Biochemist: An arginine projects from a helix at this site, with lysines, acidic residues and a hydrophobic patch nearby. The target is V-type ATP synthase subunit F from Bacillota, and the binder is an antibody Fv, numbered sequentially along each chain.

Target: MYKIGVIGDRESVLGFKAIGLDVFPCSRSEDAEKVLHRLAKEGYAIIYITEVLASEMIEDIDRYKEEMIPAVITIPGKEGSTGEGMRSVSKAVERAVGADILFGGENR

Starting antibody: VH: EVQLVQSGGGLVKPGGSLRLSCAASGITLSSYAMSWVRQAPGKGLEWVSVIYPSGSTYYADSVKGRFTISRDNSKNTLYLQMNSLRAEDTAVYYCAREPFDKITNSDLDYWGQGTLVTVSS VL: DIQMTQSPSSLSASVGDRVTITCRASQSISMSLNWYQQKPGKAPKLLIYAAEYLQSGVPSRFSGSGSETEFTLTISSLHPDDFATYYCQQDDFNDRSTFGQGTKVEIK

Predicted starting complex, target first:
């Protein structure tokens, strides 16, 4: 099964554990950068990062822009709409299922 | 039940070579970061090397250039090729799942039983 | 490399005592610290990960705390089974990890 991780401040991300995502609380972009690169090496297919952290680590995120995996996706933090946040995560999960079909042959 | 079964240790002269093996059952090694950790007699633990699912490898400075970590996915086996061995490489060598500090209830701790390598004239 | 300084190097205590072991990192490692227990002739056993999370199957008398550069492992009430050597290990999501030098706990 695909590994999916979420990087962000504790309050924004801890709830995602309940829907099966791996959670990595980070308050500083320097820490989040290390986690991002480790998750890429660990073979994560999708990595979510909260907007505030993502805005402070654009160069590190851009390293993965041209790669099919990991897909690095920015999400709203705790102060964003909970309804829109959940729909955004749900939509990204649906795209990951499509990416699974796309990447299945390549990951052989 | 997860098992990591090690083999390949022994006595070797300085400058010699050995290959350590770590055969896994109950898990697929290519899905996890796997490491070697050694412990000289009467001393503490020393991290040696890691291989990630991506295939990336890293080494402690003390062994870089002499040791090579690798994985054979068809045999579900981790290897450590040790060349140009020195007396200070004498230790019990453990294979282990490299820790990964994610917040989850599913993470487990796996170690092999240890293999003694003795480098002596 | 990140140096991990562990103290004390050994201690003697009685069953029922509260035991505290410290580990200091040469630079901030956020919460990326693990604690292991090792008995003679055995492989190490993970007790605490991410500084404060109890590994599954580890008795609740073990706890971890700290962040950044200073961390503690506490055994709230020493049990005869706790006679062992304890190691901290940094895992700051970098390419290299390092262990402390160990603390031997002897029961009087």
């Amino acid at each position: 099964m695909y590994k999916i991780g979420v990087i962000g401040d504790r309050e924004s991300v801890l709830g995602f554990k309940a829907i099966g995502l791996d959670v990595f609380p980070c308050s500083r972009s320097e820490d989040a950068e290390k986690v991002l690169h480790r998750l890429a090496k660990e073979g994560y297919a999708i990595i979510y990062i909260t907007e505030v952290l993502a805005s402070e680590m654009i160069e590190d995120i851009d390293r993965y822009k041209e790669e099919m995996i990991p897909a690095v996706i920015t999400i709203p933090g705790k102060e964003g709409s909970t309804g829109e946040g959940m729909r955004s995560v749900s939509k990204a999960v649906e795209r990951a299922v499509g990416a699974d079909i796309l990447f299945g042959g390549e990951n052989r | 039940e997860v098992q990591l079964v090690q083999s390949g240790g022994g006595l070797v002269k300085p400058g010699g070579s050995l290959r350590l093996s770590c055969a896994a059952s109950g898990i697929t090694l290519s899905s996890y970061a796997m490491s070697w950790v050694r412990q000289a007699p009467g001393k503490g633990l020393e991290w040696v090397s890691v291989i990630y699912p991506s295939g990336s490898t890293y080494y402690a400075d003390s062994v870089k250039g002499r040791f090579t970590i690798s994985r054979d996915n068809s045999k579900n086996t981790l290897y450590l090729q040790m060349n140009s061995l020195r007396a200070e490489d004498t230790a019990v060598y453990y294979c282990a799942r490299e820790p990964f500090d994610k917040i989850t209830n599913s993470d487990l701790d796996y170690w092999g039983q240890g293999t003694l390598v003795t480098v002596s004239s | 490399d990140i140096q991990m300084t562990q103290s004390p190097s050994s201690l003697s205590a009685s069953v029922g005592d509260r035991v505290t072991i410290t580990c200091r990192a040469s630079q901030s490692i956020s919460m990326s610290l693990n604690w292991y227990q090792q008995k003679p002739g055995k492989a190490p056993k993970l007790l605490i990960y991410a500084a404060e999370y109890l590994q599954s199957g580890v008795p609740s008398r073990f706890s971890g705390s700290g962040s950044e550069t200073e961390f503690t492992l506490t055994i709230s009430s020493l049990h005869p089974d706790d006679f062992a050597t304890y190691y901290c290990q940094q895992d700051d999501f970098n390419d290299r990890s390092t262990f402390g030098q160990g603390t031997k706990v002897e029961i009087k």

Structural biologist: The structures here are models, and every effect on binding is computed from them rather than measured. Each mutant is compared with the parent, the best design so far.

Biochemist: What's the verdict on light-chain D95Y?

Structural biologist: Unfavourable, with far weaker predicted binding. In the parent, Asp95 of CDR-L3 forms a salt bridge with target Lys41. Tyrosine removes that charge and adds bulk. Either could matter, but the mutant has no reliable modelled placement to inspect.

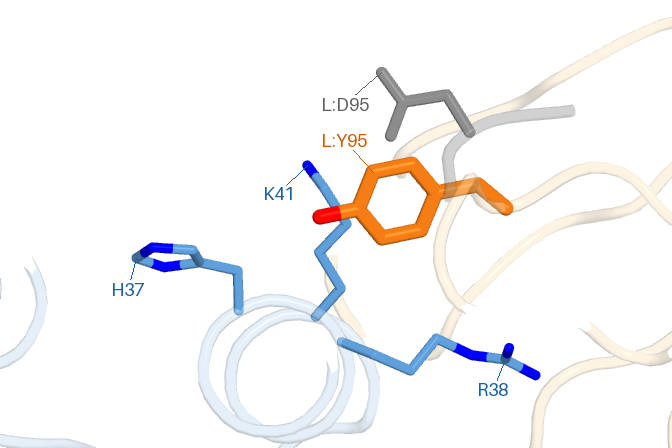
Light-chain D95Y beside target His37, Arg38 and Lys41, with the old side chain gray, the new one orange and target residues blue. Each close-up shows one of several predicted models, with close polar atoms joined by dashes; the discussion ignores those that don't recur across predictions.

Biochemist: Does heavy-chain S54Y+T104E+N105Q strengthen or weaken the complex?

Structural biologist: Weakens it, in the prediction. Ser54 in CDR-H2 rests against target Lys41 and hydrogen-bonds to its backbone, whereas tyrosine lies against target Gly43. In CDR-H3, position 104 goes from grazing the target to forming salt bridges with its Arg10 and Lys17, while 105 makes no lasting contact either way. The lost hydrogen bonds may outweigh the new bridges, though the mutations can't be judged separately.

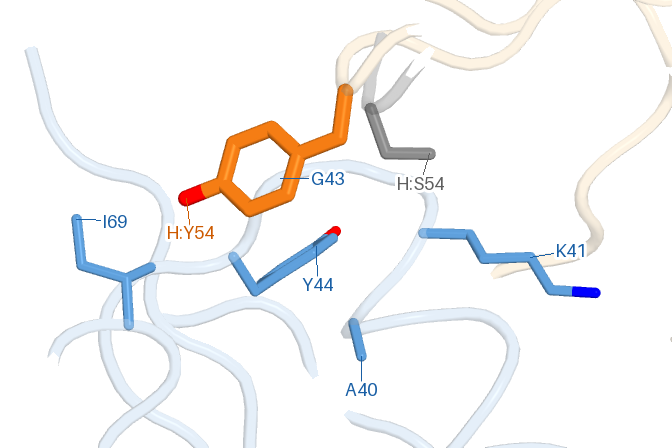
Heavy-chain S54Y near target Ala40, Lys41, Gly43 and Tyr44.

Biochemist: In which direction does light-chain M31F push binding?

Structural biologist: Upward, as modelled, so this becomes the parent. Met31 in CDR-L1 has no consistent partner, but phenylalanine settles against target Pro25. Aromatic rings pack well on proline, which plausibly explains the gain. Hydrogen bonds shift elsewhere too: heavy-chain Tyr58 gains one to target Lys41, while heavy-chain Ser31 and Ser54 and light-chain Ser30 lose hydrogen bonding.

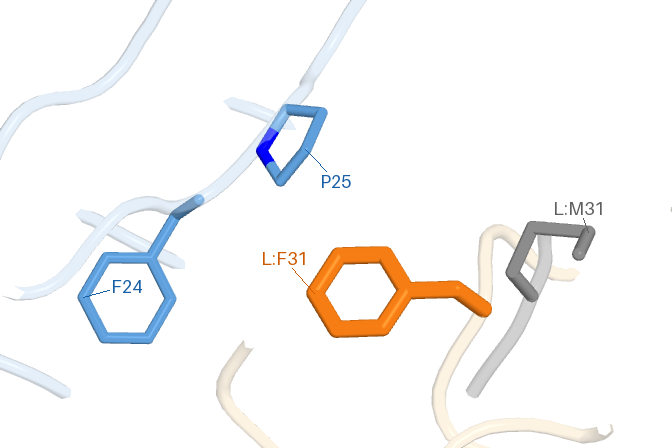
Light-chain M31F beside target Phe24 and Pro25.

Biochemist: Can you tell me whether heavy-chain P53Y+T104R, together with light-chain D91L, damages the interface?

Structural biologist: Yes, predicted binding suffers badly. In the parent, heavy-chain Pro53 touches target Glu42, heavy-chain Thr104 touches target Asp22, and light-chain Asp91 forms a salt bridge with target Arg38. Leucine cannot keep that bridge, but without a dependable model of the mutant complex, I can't assign blame.

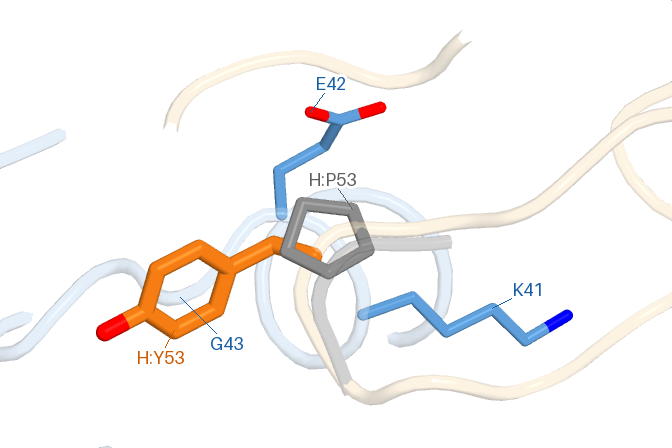
Heavy-chain P53Y near target Lys41, Glu42 and Gly43.

Biochemist: What's the verdict on heavy-chain K102E?

Structural biologist: Unfavourable, with weaker computed binding. Lys102 in CDR-H3 lies against target Phe24 and forms a salt bridge with target Asp22. Glutamate puts a negative charge beside that aspartate. Heavy-chain Thr104 picks up a hydrogen bond to it, apparently too little to offset turning attraction into repulsion.

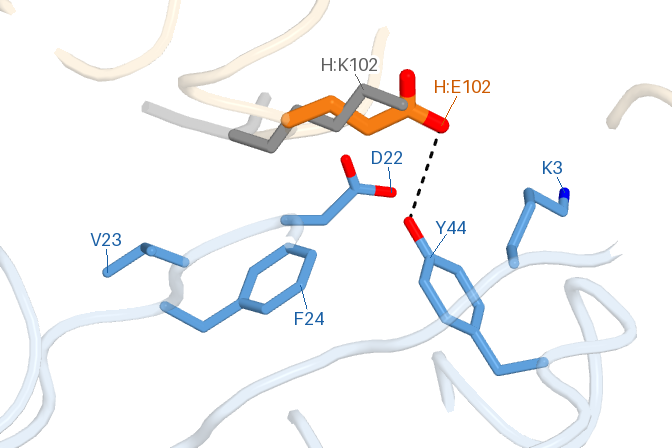
Heavy-chain K102E with target Lys3, Asp22, Phe24 and Tyr44.

Biochemist: Does heavy-chain F100K+D101L+K102I strengthen or weaken the complex?

Structural biologist: It's predicted to weaken it greatly. Phe100 in CDR-H3 nestles among target Phe24, Arg38, Leu39, Glu42 and Tyr44, and lysine keeps only the arginine contact. Position 101 just brushes target Phe24 before and after. Ile102 preserves the packing but loses the bridge to target Asp22, and light-chain Asp92 loses its bridge to target Lys34. Removing the ring probably hurts, though its share isn't isolated.

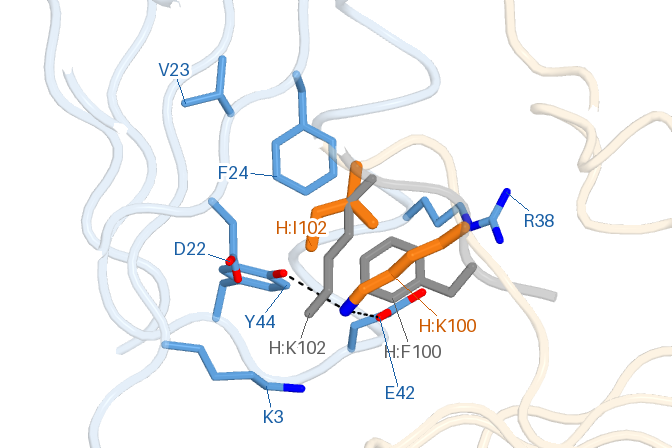
Heavy-chain F100K+K102I among target Asp22, Phe24, Arg38, Glu42 and Tyr44.

Biochemist: Which way does heavy-chain P53V+S54D, with light-chain S32G, push binding?

Structural biologist: Upward, by prediction, and all three mutations enter the parent. Heavy-chain Val53 still touches target Glu42 and adds a backbone hydrogen bond with target Lys41, perhaps because valine has the amide hydrogen that proline lacks. Heavy-chain Asp54 keeps serine's packing and backbone bond with that lysine and brings a complementary charge, although no salt bridge appears. Light-chain position 32 has no steady partner either way. The credit belongs to the set.

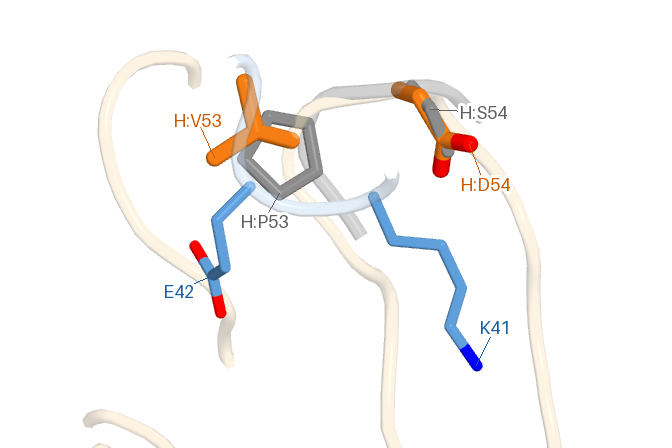
Heavy-chain P53V+S54D beside target Lys41 and Glu42.

Biochemist: Would heavy-chain A33P+Y58F+T104D damage the interface?

Structural biologist: Yes, binding is expected to suffer. Pro33 in CDR-H1 meets target Glu42 more fully than alanine does. Phe58 in CDR-H2 still leans on target Lys41 but lacks the hydroxyl that hydrogen-bonds to it. Asp104 gives up threonine's packing and hydrogen bond with target Asp22 and touches target Lys17 instead. Either lost bond could contribute.

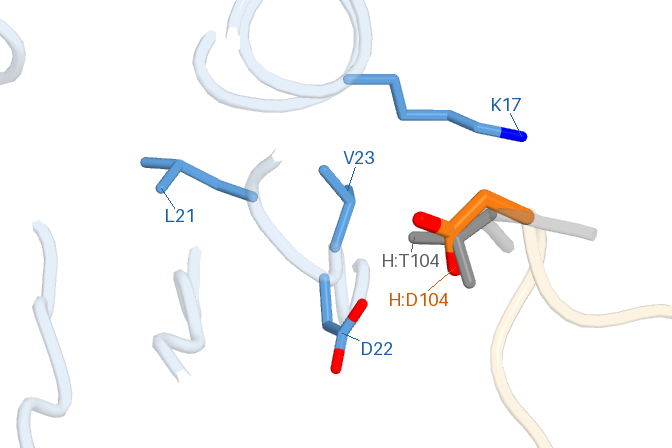
Heavy-chain T104D near target Lys17, Leu21, Asp22 and Val23.

Biochemist: What's the verdict on heavy-chain E98L?

Structural biologist: Neutral. Predicted binding is about the same, and the parent keeps its glutamate. This CDR-H3 residue only skims target Arg38, and leucine finds no regular partner, so there seems little to lose in this parent. A few contacts shift elsewhere without a net benefit.

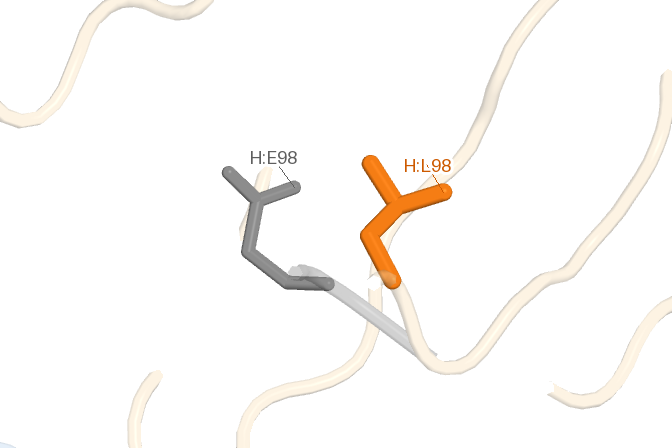
Heavy-chain E98L, with the old binder overlaid on the new pose and no target residue near enough to draw.

Biochemist: Does heavy-chain K102E strengthen or weaken the complex in the current parent?

Structural biologist: Weakens it again, as modelled. This time glutamate keeps the packing against target Asp22 and Phe24 and even hydrogen-bonds to target Tyr44. Yet it still replaces a salt bridge with like charges side by side, which points to charge as the problem in both backgrounds.

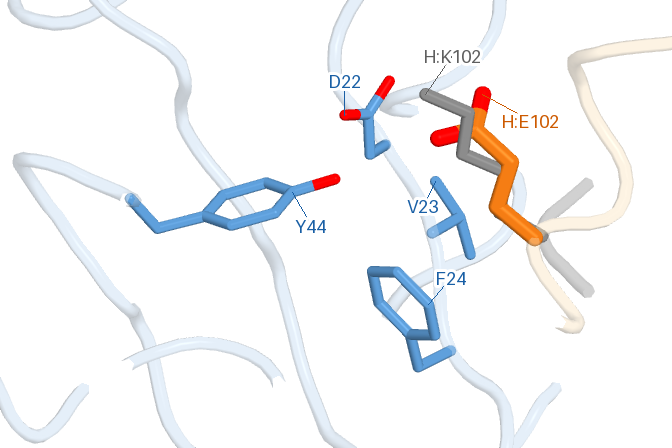
Heavy-chain K102E beside target Asp22, Val23, Phe24 and Tyr44.

Biochemist: In which direction does heavy-chain Y52I push binding?

Structural biologist: Steeply downward, in the prediction. Tyr52 in CDR-H2 lies against target Arg38 and Lys41. Isoleucine touches target Lys41 and Glu42 but misses the arginine. Heavy-chain Tyr58 also loses its packing on that lysine, and light-chain Asp92 its bridge to target Lys34, while new contacts elsewhere fail to compensate. A broad ring probably suits those long basic side chains better than a short, branched group.

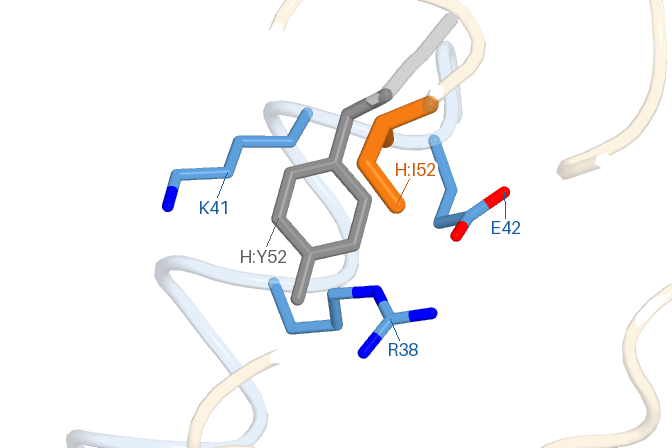
Heavy-chain Y52I with target Arg38, Lys41 and Glu42.

Biochemist: Can you say whether heavy-chain P99R damages the interface?

Structural biologist: No, it's predicted to benefit binding, and it joins the parent. The effect looks indirect: the backbone of Pro99 hydrogen-bonds to target Arg38, whereas the new arginine has no persistent target contact. Instead, heavy-chain Glu98 now forms a salt bridge with target Arg38, and heavy-chain Ser106 hydrogen-bonds to it. Heavy-chain Thr104 replaces Lys102 against target Phe24, and heavy-chain Phe100 leaves target Tyr44. Removing proline may let CDR-H3 settle differently.

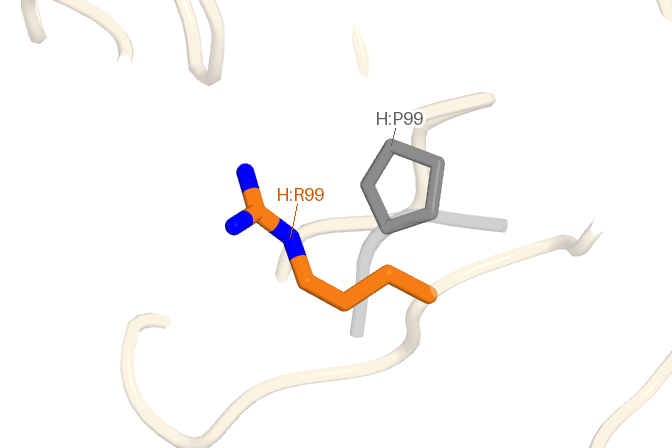
Heavy-chain P99R, with no target residue close enough to show.

Biochemist: What's the verdict on light-chain F31L?

Structural biologist: Unfavourable, with weaker modelled binding. In this parent the ring sits against the target helix, touching its Asp31, Lys34 and Val35. Leucine reaches only the lysine. Methionine also does less well here in the starting design, so the ring's size and shape seem to matter beyond hydrophobicity alone.

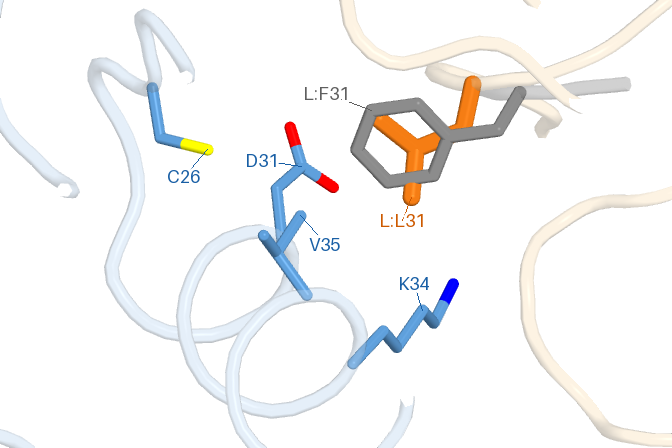
Light-chain F31L near target Cys26, Asp31, Lys34 and Val35.

Biochemist: Does heavy-chain S106Y strengthen or weaken the complex?

Structural biologist: Weakens it severely, by computation. Tyrosine at this CDR-H3 position still hydrogen-bonds to target Arg38 and adds packing against it. Heavy-chain Phe100 regains target Tyr44, while heavy-chain Thr104 loses target Phe24. The bulk may disturb the loop, but the contacts don't explain so large a drop.

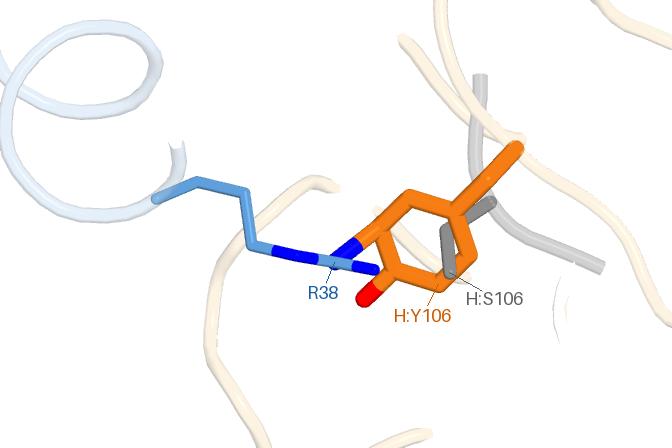
Heavy-chain S106Y beside target Arg38.

Biochemist: Which way does heavy-chain F100Y push binding?

Structural biologist: Far downward, as predicted. The ring still meets target Phe24, Arg38 and Leu39 but loses target Glu42, and light-chain Asp91 loses its bridge to the arginine. Only a hydroxyl is added, so I infer that this patch tolerates little extra size or polarity. That also fits the earlier mutant carrying lysine here.

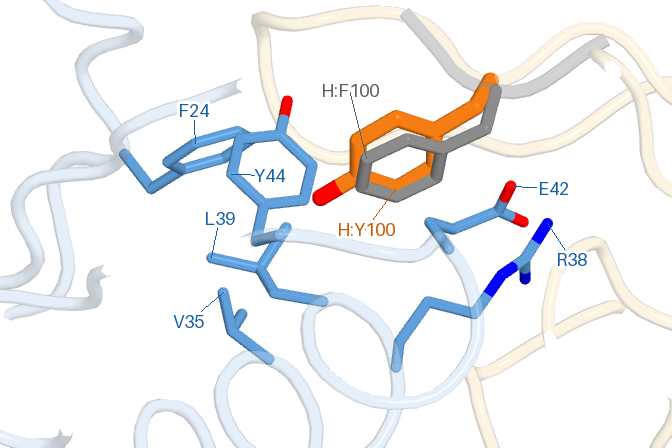
Heavy-chain F100Y among target Phe24, Arg38, Leu39 and Glu42.

Biochemist: Would light-chain D92K damage the interface?

Structural biologist: Yes, binding is expected to suffer greatly. Asp92 in CDR-L3 forms a salt bridge with target Lys34, whereas lysine merely grazes target Arg38. Light-chain Ser30 loses the hydrogen bond it makes to target Asp31 in this parent, and light-chain Phe31 slips off target Asp31 and Lys34. A positive charge facing this basic stretch of helix probably loosens the neighbouring loop as well.

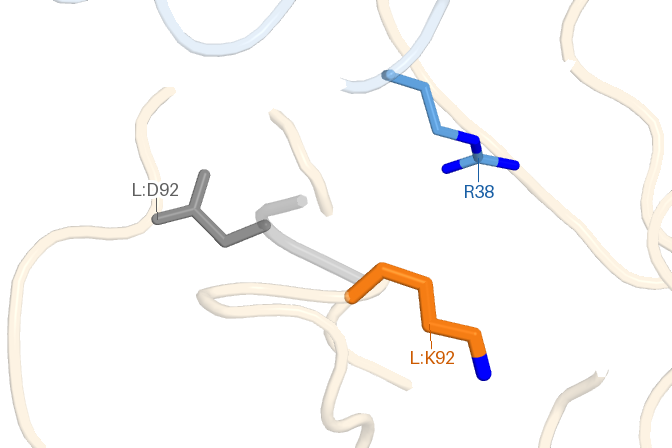
Light-chain D92K near target Arg38, with the old binder overlaid on the new pose.

Biochemist: Which design comes out best overall?

Structural biologist: The one carrying heavy-chain P53V+S54D+P99R and light-chain M31F+S32G. Its predicted binding is far better than the starting antibody's, and its interface is modelled with confidence.

Final antibody: VH: EVQLVQSGGGLVKPGGSLRLSCAASGITLSSYAMSWVRQAPGKGLEWVSVIYVDGSTYYADSVKGRFTISRDNSKNTLYLQMNSLRAEDTAVYYCARERFDKITNSDLDYWGQGTLVTVSS VL: DIQMTQSPSSLSASVGDRVTITCRASQSISFGLNWYQQKPGKAPKLLIYAAEYLQSGVPSRFSGSGSETEFTLTISSLHPDDFATYYCQQDDFNDRSTFGQGTKVEIK

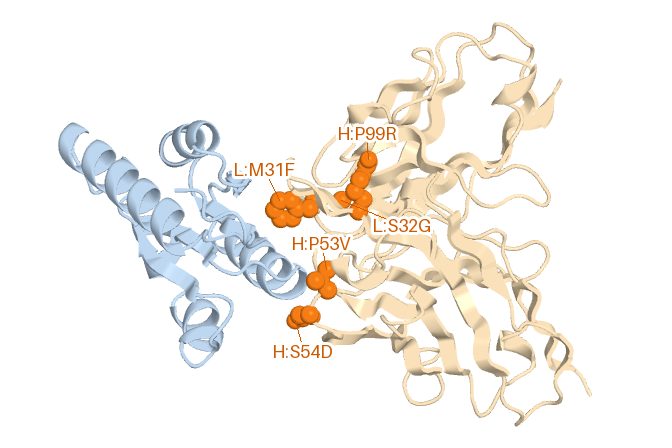
The whole final complex, with the target pale blue, the binder pale orange and side chains that differ from the start as orange spheres.

Biochemist: So what does this target want from a binder?

Structural biologist: The predictions favour acids facing the basic residues of its helix: light-chain Asp92 for target Lys34, light-chain Asp91 and heavy-chain Glu98 for target Arg38, and light-chain Asp95 for target Lys41. On the strand, target Asp22 calls for a positive partner, heavy-chain Lys102.

They also favour aromatic packing, with heavy-chain Phe100 against target Phe24 and Leu39, heavy-chain Tyr52 across target Arg38 and Lys41, and light-chain Phe31 on the helix. Around these, the best design hydrogen-bonds to target Lys41 through heavy-chain Tyr58 and the backbone of Val53 and Asp54, keeps a small serine at heavy-chain 106, and has arginine in place of proline at heavy-chain 99.

The modelled results argue against reversing the paired charges, trading those rings for aliphatic side chains, or putting tyrosine at light-chain 95 or heavy-chain 100 or 106. An added contact is worth having only if the rest of the interface can accommodate it.